Target, a reverse transcriptase zinc-binding domain-containing protein from Brachypodium distachyon (possibly a single domain of it): MAWLHDEGLSEDATCPLCNQELETIDHLLQCPFSRSLWFDALSIFGWGFWTPSPLATLKCWWTDFLSIRGPARKKASSVVLLILREIWLERNCLIFRNIDRPRHIILDGIRLEVARWKEVGLLRD

Starting nanobody, numbered sequentially rather than by an antibody scheme: QVQLQESGGGLVQPGGSLRLSCAASGSTDGILLMGWYRQPPGKQREWVATIFIDGVIQYADSVKGRFAISRDNAKNTVYLQMNDLKPEDTAVYYCNALDLESESWGQGTQVTVSS

Co-folded model of the target and the binder:
Amino acid sequence: MAWLHDEGLSEDATCPLCNQELETIDHLLQCPFSRSLWFDALSIFGWGFWTPSPLATLKCWWTDFLSIRGPARKKASSVVLLILREIWLERNCLIFRNIDRPRHIILDGIRLEVARWKEVGLLRD
Amino acid sequence: QVQLQESGGGLVQPGGSLRLSCAASGSTDGILLMGWYRQPPGKQREWVATIFIDGVIQYADSVKGRFAISRDNAKNTVYLQMNDLKPEDTAVYYCNALDLESESWGQGTQVTVSS
Repeated sequence: MAWLHDEGLSEDATCPLCNQELETIDHLLQCPFSRSLWFDALSIFGWGFWTPSPLATLKCWWTDFLSIRGPARKKASSVVLLILREIWLERNCLIFRNIDRPRHIILDGIRLEVARWKEVGLLRD
Repeated sequence: QVQLQESGGGLVQPGGSLRLSCAASGSTDGILLMGWYRQPPGKQREWVATIFIDGVIQYADSVKGRFAISRDNAKNTVYLQMNDLKPEDTAVYYCNALDLESESWGQGTQVTVSS
């Protein structure tokens, strides 16, 4: 398909999140911006040890994450998807709207959503 | 590899409605999200809506209340219901998907809203 390079987007170049390296999808996990947000957000739950390494690939990290069993898996899945969703939204804001959000605003949004989950019982023991 | 095919574009009068479809084929098991973007004439591509694997939906402010994204998991198809269409909604609409290995784009479908 010869038209893939005709999309007119500057995805060619630097990761919009960290502005340091070429963007790959793994930058949702491994770039300095993403890793900082993953660490801070996961640390809300005491899960800072799950922070993706600088060499993490989305496929391998996600596959390892899915190996978690039992009741903790549902909670972990919800939290991981929330963080991934917020990083994806920020990437879209940077690329398609030319808007960035301070990292603390993004993290505050995550905290608010978690608080809402607790109110409606989605995070009960 | 995920392949995306849009359909449902066309010419419509202001205030009218259209429903766009995006069918995903190939290695669809790892899709984490699908979404819609649009490129108005002479402008850069802009985000419209996203639906995530867990069913959470997000919209751009310019389309909230008028557009609705939905998904049929059995068909690996995402829809964009566009109501109360305005001339500024005229654009080529692109489907997008993110899986565990890549980001994929469709070829686009033209939507023209003219009086």

The site was largely helical. The nanobody's CDR1 and CDR3 covered a hydrophobic surface formed by the target's Ile25, Leu58, Trp62 and Trp88, with salt bridges to Lys59 and Arg91. CDR2 lay along target Leu81, Arg85 and Leu89, and the framework met Asn92, Phe96 and Arg97. All structures and effects on binding here came from a prediction model, not from measurements. Every mutation was in the nanobody, and each trial was built on the running best and compared with it.

The first trial concerned Leu100→Val in CDR3, and predicted binding improved. Valine kept leucine's contacts with target Leu58, Lys59 and Trp62 and added a backbone-to-backbone hydrogen bond with Lys59. The shorter side chain probably let the loop settle closer. This became the running best.

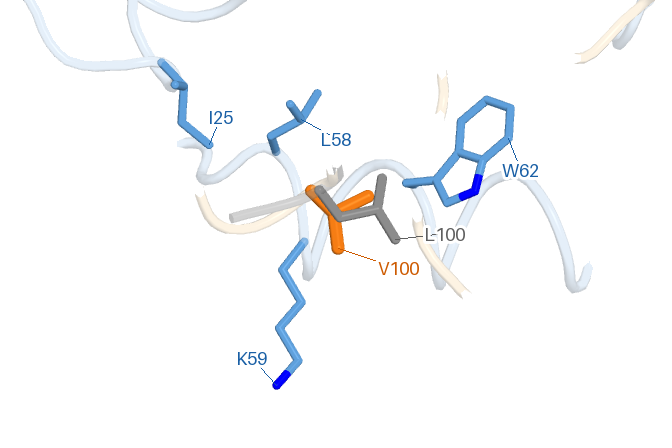
Leu100→Val beside target Ile25, Leu58, Lys59 and Trp62, with the old side chain gray, the new one orange and target residues blue. Throughout, dashed lines are the polar contacts of just the one model drawn; some don't hold up in repeat predictions, and the text doesn't count them.

Given Leu33→Phe in CDR1, Val56→Ala in CDR2 and Leu98→Val in CDR3, the model expected greatly diminished binding. Phe33 still met target Trp88, but Ala56 lost Arg85, and Val98 kept Ile25 and Trp88 while losing Leu28. Shortening two side chains may have left gaps, though no mutation was isolated.

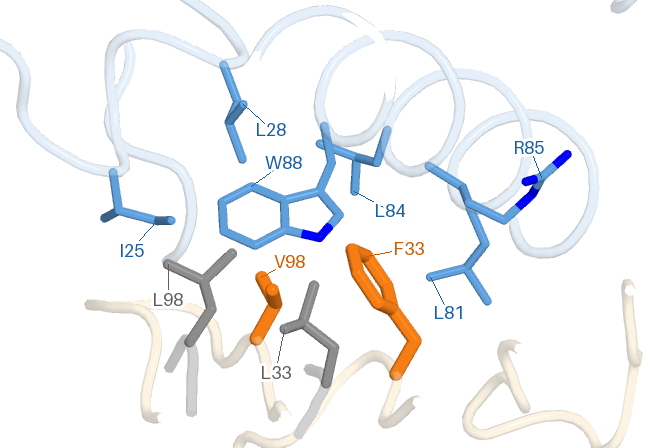
Leu98→Val and Leu33→Phe near target Ile25, Leu28 and Trp88.

Next came Leu33→Ile with Glu101→Asp in CDR3. Predicted call: enhanced binding. Ile33 stayed against target Trp88, and the shorter Asp101 kept the salt bridge to Lys59 while giving up glutamate's packing there. The nanobody's Ile53 also reached target Trp62, and its Leu98 reached Leu58, suggesting a snugger overall fit. Both mutations joined the running best.

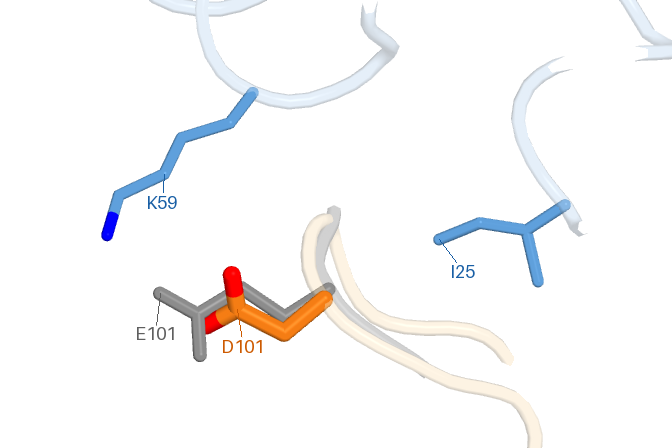
Glu101→Asp with target Ile25 and Lys59.

For Thr50→His and Gln58→Ser, both in CDR2, predicted binding worsened sharply. Threonine had only grazed target Trp88 and Asn92, whereas histidine pressed against Trp88 and hydrogen-bonded to it. But Ser58 lost glutamine's hold on Leu89, and the recently gained contacts with target Trp62 and Leu58 disappeared. A new hydrogen bond did not guarantee a better interface.

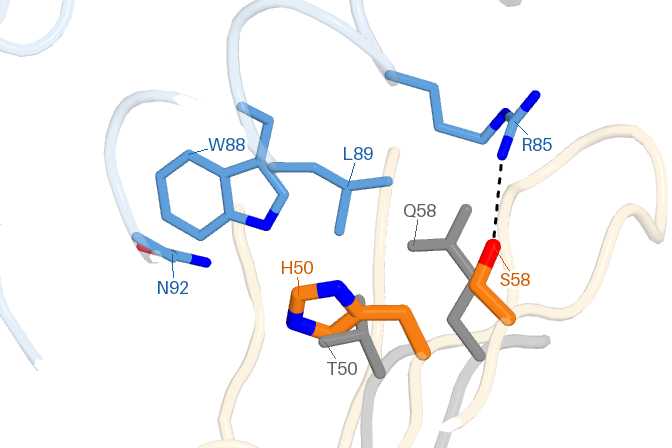
Thr50→His and Gln58→Ser near target Arg85, Trp88, Leu89 and Asn92.

Given Leu32→Trp in CDR1 with Val100→Ile and Asp101→Ser, the model expected far weaker binding and could not place the nanobody reliably. Leu32 and Val100 had shared target Leu58 and Trp62, so enlarging both may have overfilled that surface. Serine also removed the charge that had paired with Lys59.

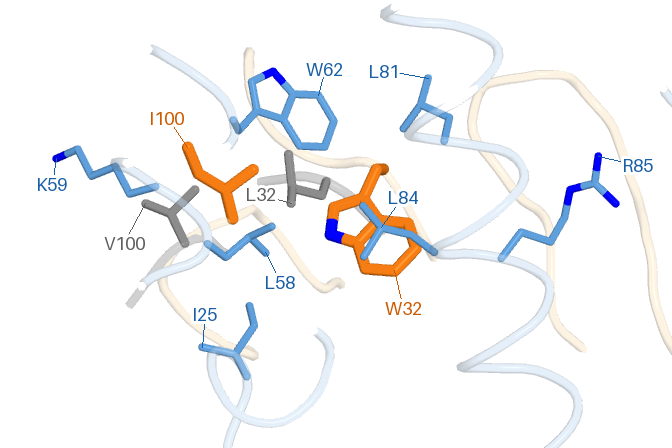
Val100→Ile and Leu32→Trp near target Leu58, Lys59 and Trp62.

Thr50→His was then tried alone. Predicted call: much reduced binding. The nanobody moved, leaving histidine only brushing target Trp88 and Leu89, while its own Phe52 lost Trp88 and its Gln58 lost Leu89. With these neighbors, the ring apparently lacked room.

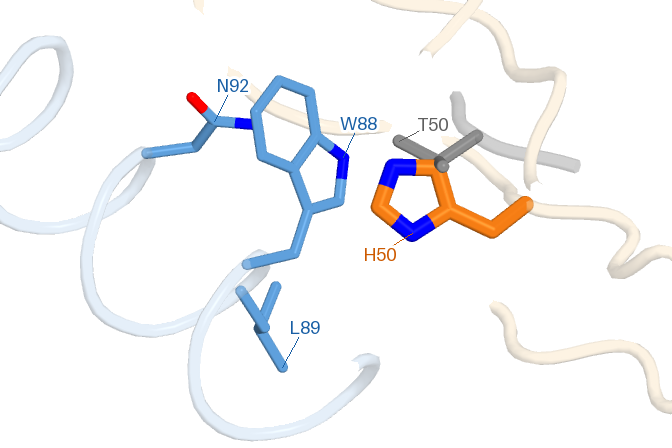
Thr50→His with target Trp88, Leu89 and Asn92.

The next trial concerned Phe52→Gln, Asp54→Ile and Gln58→Tyr, all in CDR2, and predicted binding worsened. In an altered pose, Gln52 traded target Arg85 and Trp88 for Leu81. Ile54 lay against Ser78 and Leu81 but could not keep the Arg85 salt bridge. Tyr58 left Leu89 for Arg85 and a hydrogen bond to Glu113. The gains seemingly fell short of the losses, and Ile33, Val100 and Asp101 remained the only mutations carried forward.

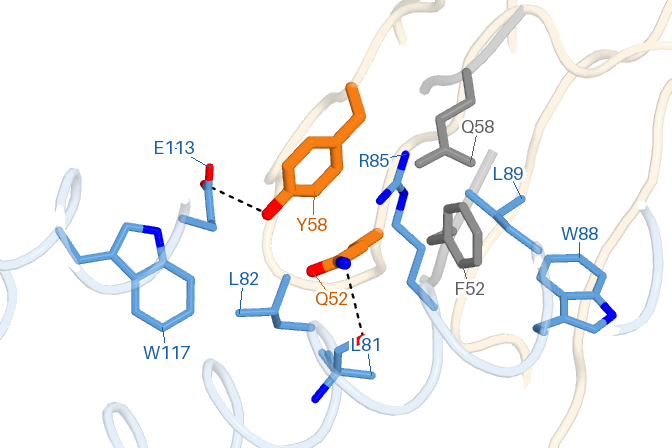
Phe52→Gln and Gln58→Tyr near target Leu81, Arg85, Trp88, Leu89 and Glu113.

Given Ser102→Gly in CDR3, the model expected diminished binding. Either residue only skimmed target Ile25, but the nanobody's Leu98 lost target Leu58. Glycine's flexibility may have loosened the loop, though the local contacts explained little.

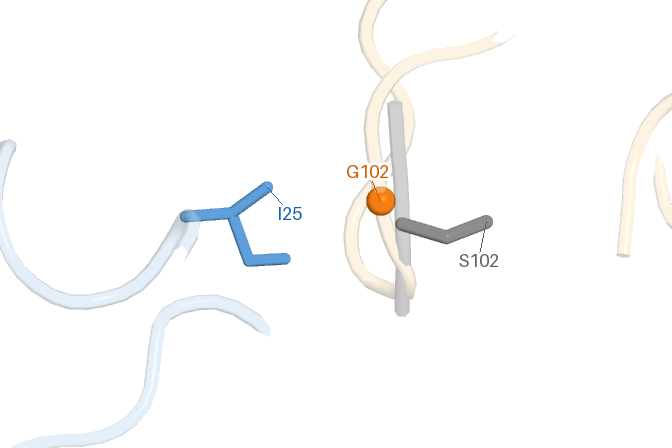
Ser102→Gly beside target Ile25.

Thr50→His and Ser102→Gly were then combined. Predicted call: much reduced binding. His50 met target Leu89 in a displaced pose, with Gly102 still peripheral. The nanobody's Phe52 again lost Trp88, and its Asp54 lost the Arg85 salt bridge. This resembled His50 alone, consistent with crowding in CDR2.

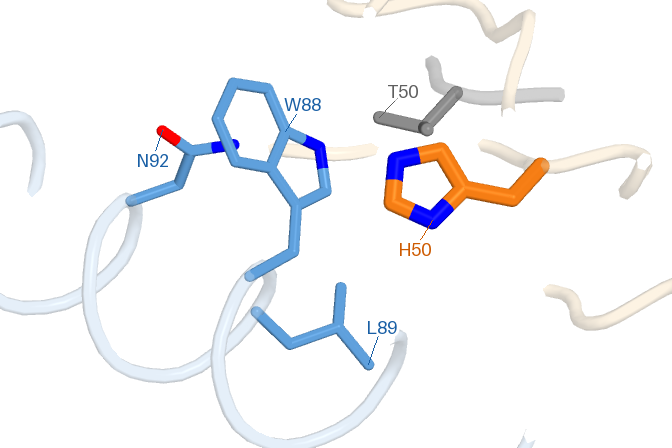
Thr50→His near target Trp88, Leu89 and Asn92.

For Phe52→Val, Val56→His and Ser102→Gly, predicted binding held about level. As the nanobody repositioned, Val52 kept target Arg85 and exchanged Trp88 for Leu81. His56 left Arg85 to hydrogen-bond with Trp117 and rest against it and Leu122, while Gly102 remained marginal. The new patch may have offset losses that included the Arg85 salt bridge. The running best was unchanged.

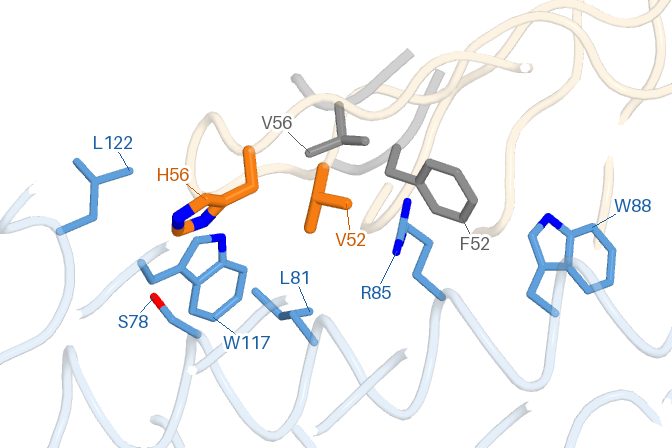
Phe52→Val and Val56→His near target Leu81, Arg85, Trp88, Trp117 and Leu122.

Given Leu98→Phe and Val100→Ile, the model expected much weaker binding. Phe98 added target Leu28 to leucine's partners Ile25, Leu58 and Trp88. However, Ile100 and the nanobody's Leu32 both lost Leu58, and its Ile53 lost Trp62. The extra bulk plausibly pushed neighboring residues off the hydrophobic surface.

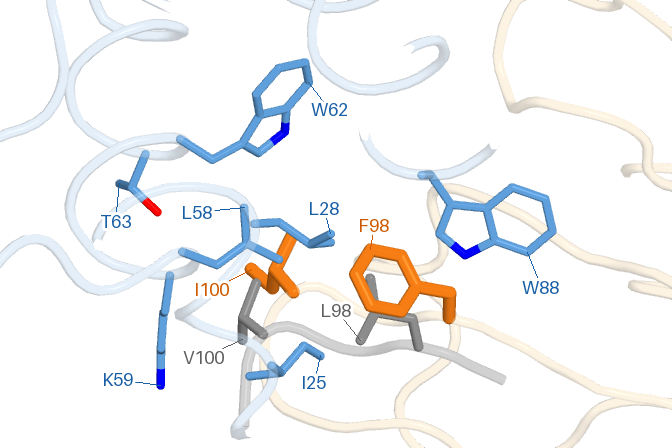
Leu98→Phe and Val100→Ile among target Ile25, Leu28, Leu58, Lys59, Trp62 and Trp88.

Next was Thr50→His with Phe52→Val. Predicted call: little change in binding, so neither was kept. In a rearranged pose, His50 hydrogen-bonded to target Arg85 and nestled among Arg85, Trp88 and Leu89, while Val52 lay against Leu81 and Arg85. The Arg85 salt bridge was lost. Since His50 alone had been so costly, shrinking residue 52 probably made room for it.

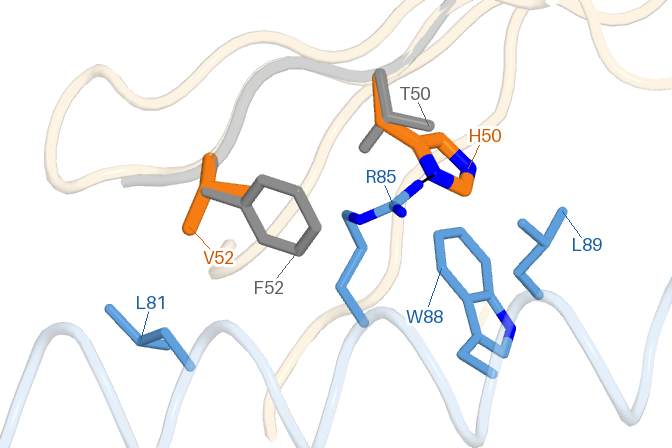
Thr50→His and Phe52→Val near target Leu81, Arg85, Trp88 and Leu89, with the old binder laid onto the new pose.

The following trial concerned Ile33→Leu, Val56→Met and, in CDR3, Asp99→Ser, and predicted binding worsened. Each kept its predecessor's partners: Leu33 met target Trp88, Met56 met Arg85, and Ser99 grazed Ile25 and Leu58. The contacts from Ile53 to target Trp62 and from Leu98 to target Leu58 vanished, hinting at a looser fit without identifying the cause.

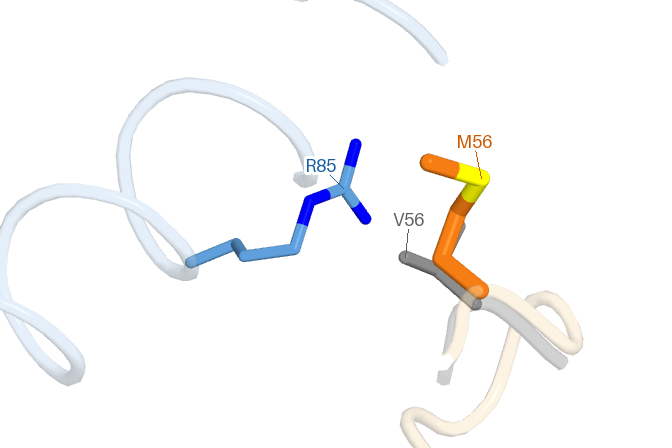
Val56→Met beside target Arg85.

Given Phe52→Lys and Val100→Leu, the model expected greatly diminished binding and found no dependable arrangement of the complex. Lysine put a positive charge where phenylalanine had touched target Arg85 and Trp88, which was probably repulsive. Leucine also undid the earlier gain beside Lys59.

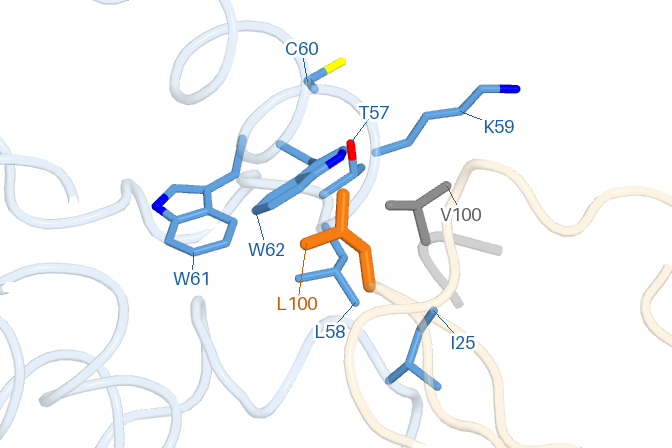
Val100→Leu near target Leu58, Lys59 and Trp62, with the variant laid onto the earlier design's pose.

Gln58→Glu was tried alone. Predicted call: reduced binding. Glutamate still touched target Leu89, but a charge beside a hydrophobic residue is likely costly to shield from water. The framework also rearranged its contacts: Asp61 gained a salt bridge to target Arg97, while Tyr37 lost its hydrogen bond to Asn92 and Arg45 left Phe96.

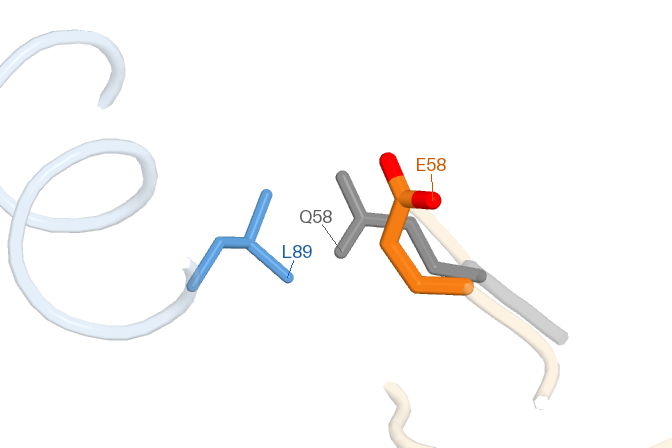
Gln58→Glu beside target Leu89.

For Ile33→Leu and Val100→Leu, both returns to starting residues, predicted binding worsened sharply. Leu33 retained target Trp88, and Leu100 retained Leu58, Lys59 and Trp62. Yet the nanobody's Leu32 and Leu98 lost target Leu58, and its Ile53 lost Trp62. The branching and length of these side chains seemed to govern how well their neighbors could seat.

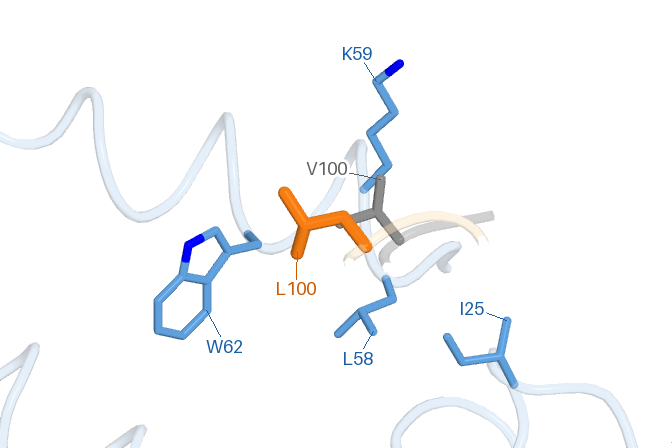
Val100→Leu with target Ile25, Leu58, Lys59 and Trp62.

Given Ile53→Val in CDR2 and Asp99→Val, the model expected far weaker binding. Val53 kept target Trp62 and Leu81, and Val99 stayed as marginal to Ile25 and Leu58 as aspartate had been. Nearby, Asp101 lost its salt bridge to target Lys59 and Leu98 lost Leu58. Asp99 may have helped shape CDR3, but it was never changed alone.

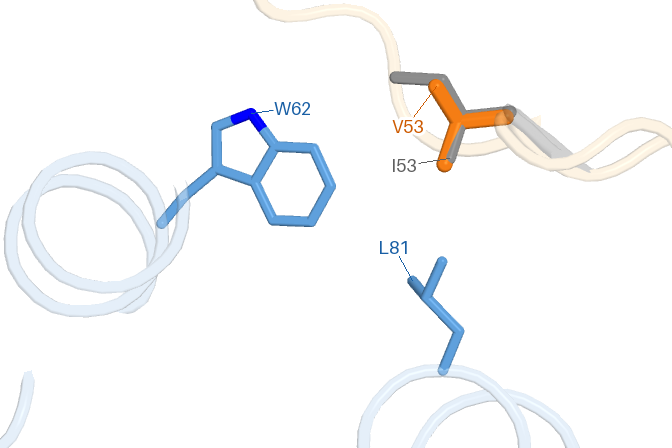
Ile53→Val with target Trp62 and Leu81.

Then came Phe52→Ala, Asp54→Leu and Asp99→Asn. Predicted call: much reduced binding, with no trustworthy placement of the nanobody. Together they removed the ring that had met target Arg85 and Trp88, the acid paired with Arg85, and a CDR3 charge. Their separate effects could not be told apart.

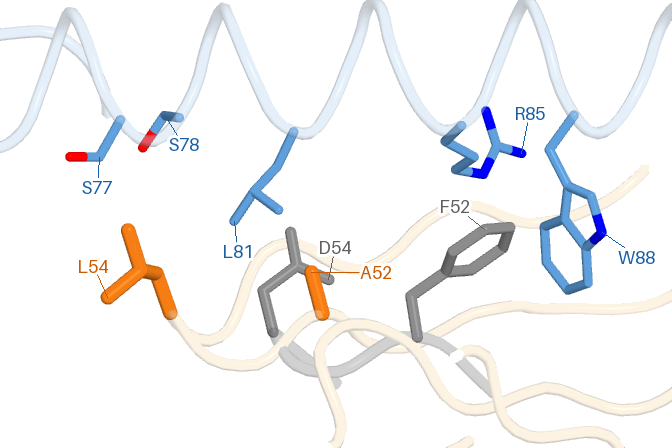
Asp54→Leu and Phe52→Ala near target Ser78, Leu81, Arg85 and Trp88.

The next trial concerned Thr50→His, Phe52→Val and Val56→His, and predicted binding improved. The nanobody reseated, with His50 hydrogen-bonded to target Arg85 and lying against Arg85, Trp88 and Leu89. Val52 moved to Leu81, and His56 left Arg85 for Trp117, although Asp54 lost its salt bridge. The His50 and Val52 pair had only broken even, so His56 made the difference in this background, probably because its ring could reach Trp117. All three were kept.

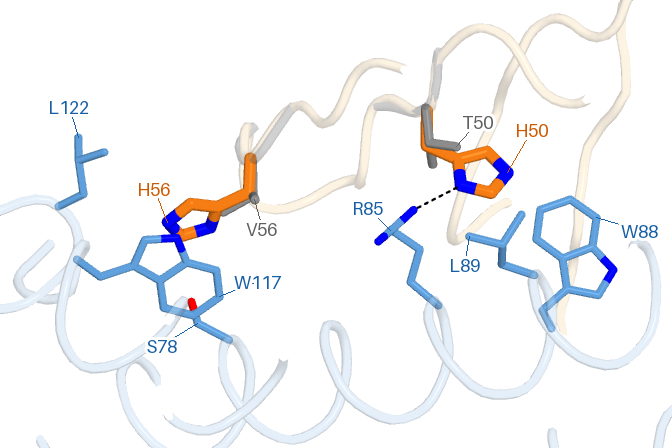
Thr50→His and Val56→His near target Arg85, Trp88, Leu89 and Trp117, with the old binder laid onto the new pose.

That was the best design overall, carrying Leu33→Ile, Thr50→His, Phe52→Val, Val56→His, Leu100→Val and Glu101→Asp. Its interface was modelled with confidence, and its predicted binding was far better than the starting nanobody's.

Final sequence: QVQLQESGGGLVQPGGSLRLSCAASGSTDGILIMGWYRQPPGKQREWVAHIVIDGHIQYADSVKGRFAISRDNAKNTVYLQMNDLKPEDTAVYYCNALDVDSESWGQGTQVTVSS

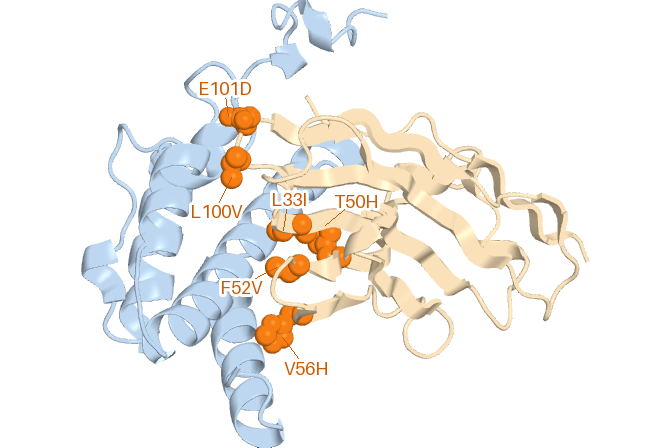
The whole final complex, with the target pale blue, the nanobody pale orange and side chains that differ from the start as orange spheres.

The predictions favored closely fitted aliphatic side chains over the target's Ile25, Leu28, Leu58, Trp62 and Trp88: leucine at nanobody positions 32 and 98, isoleucine at 33, and a compact valine at 100, whose backbone hydrogen-bonded to Lys59. Asp101 arrived together with Ile33, and its salt bridge was absent from the final model, so its own contribution remained uncertain.

In CDR2, they favored a coordinated set: His50 against target Arg85, Trp88 and Leu89, a small hydrophobic Val52 alongside Ile53 at Leu81, and His56 against Trp117. In that arrangement, the nanobody's Asp54 hydrogen-bonded to target Ser78 and its neutral Gln58 to Glu113. Its Glu103 paired with target Arg91 and its framework covered Asn92, Phe96 and Arg97, though those nanobody positions were never varied.

The predictions argued against His50 while Phe52 remained, against glutamate at 58, and against glycine at 102 on its own. With less certainty, because the mutations came in groups, they also disfavored extra bulk at 32 or 98, isoleucine at 100, lysine at 52, and replacing Asp54 or Asp99.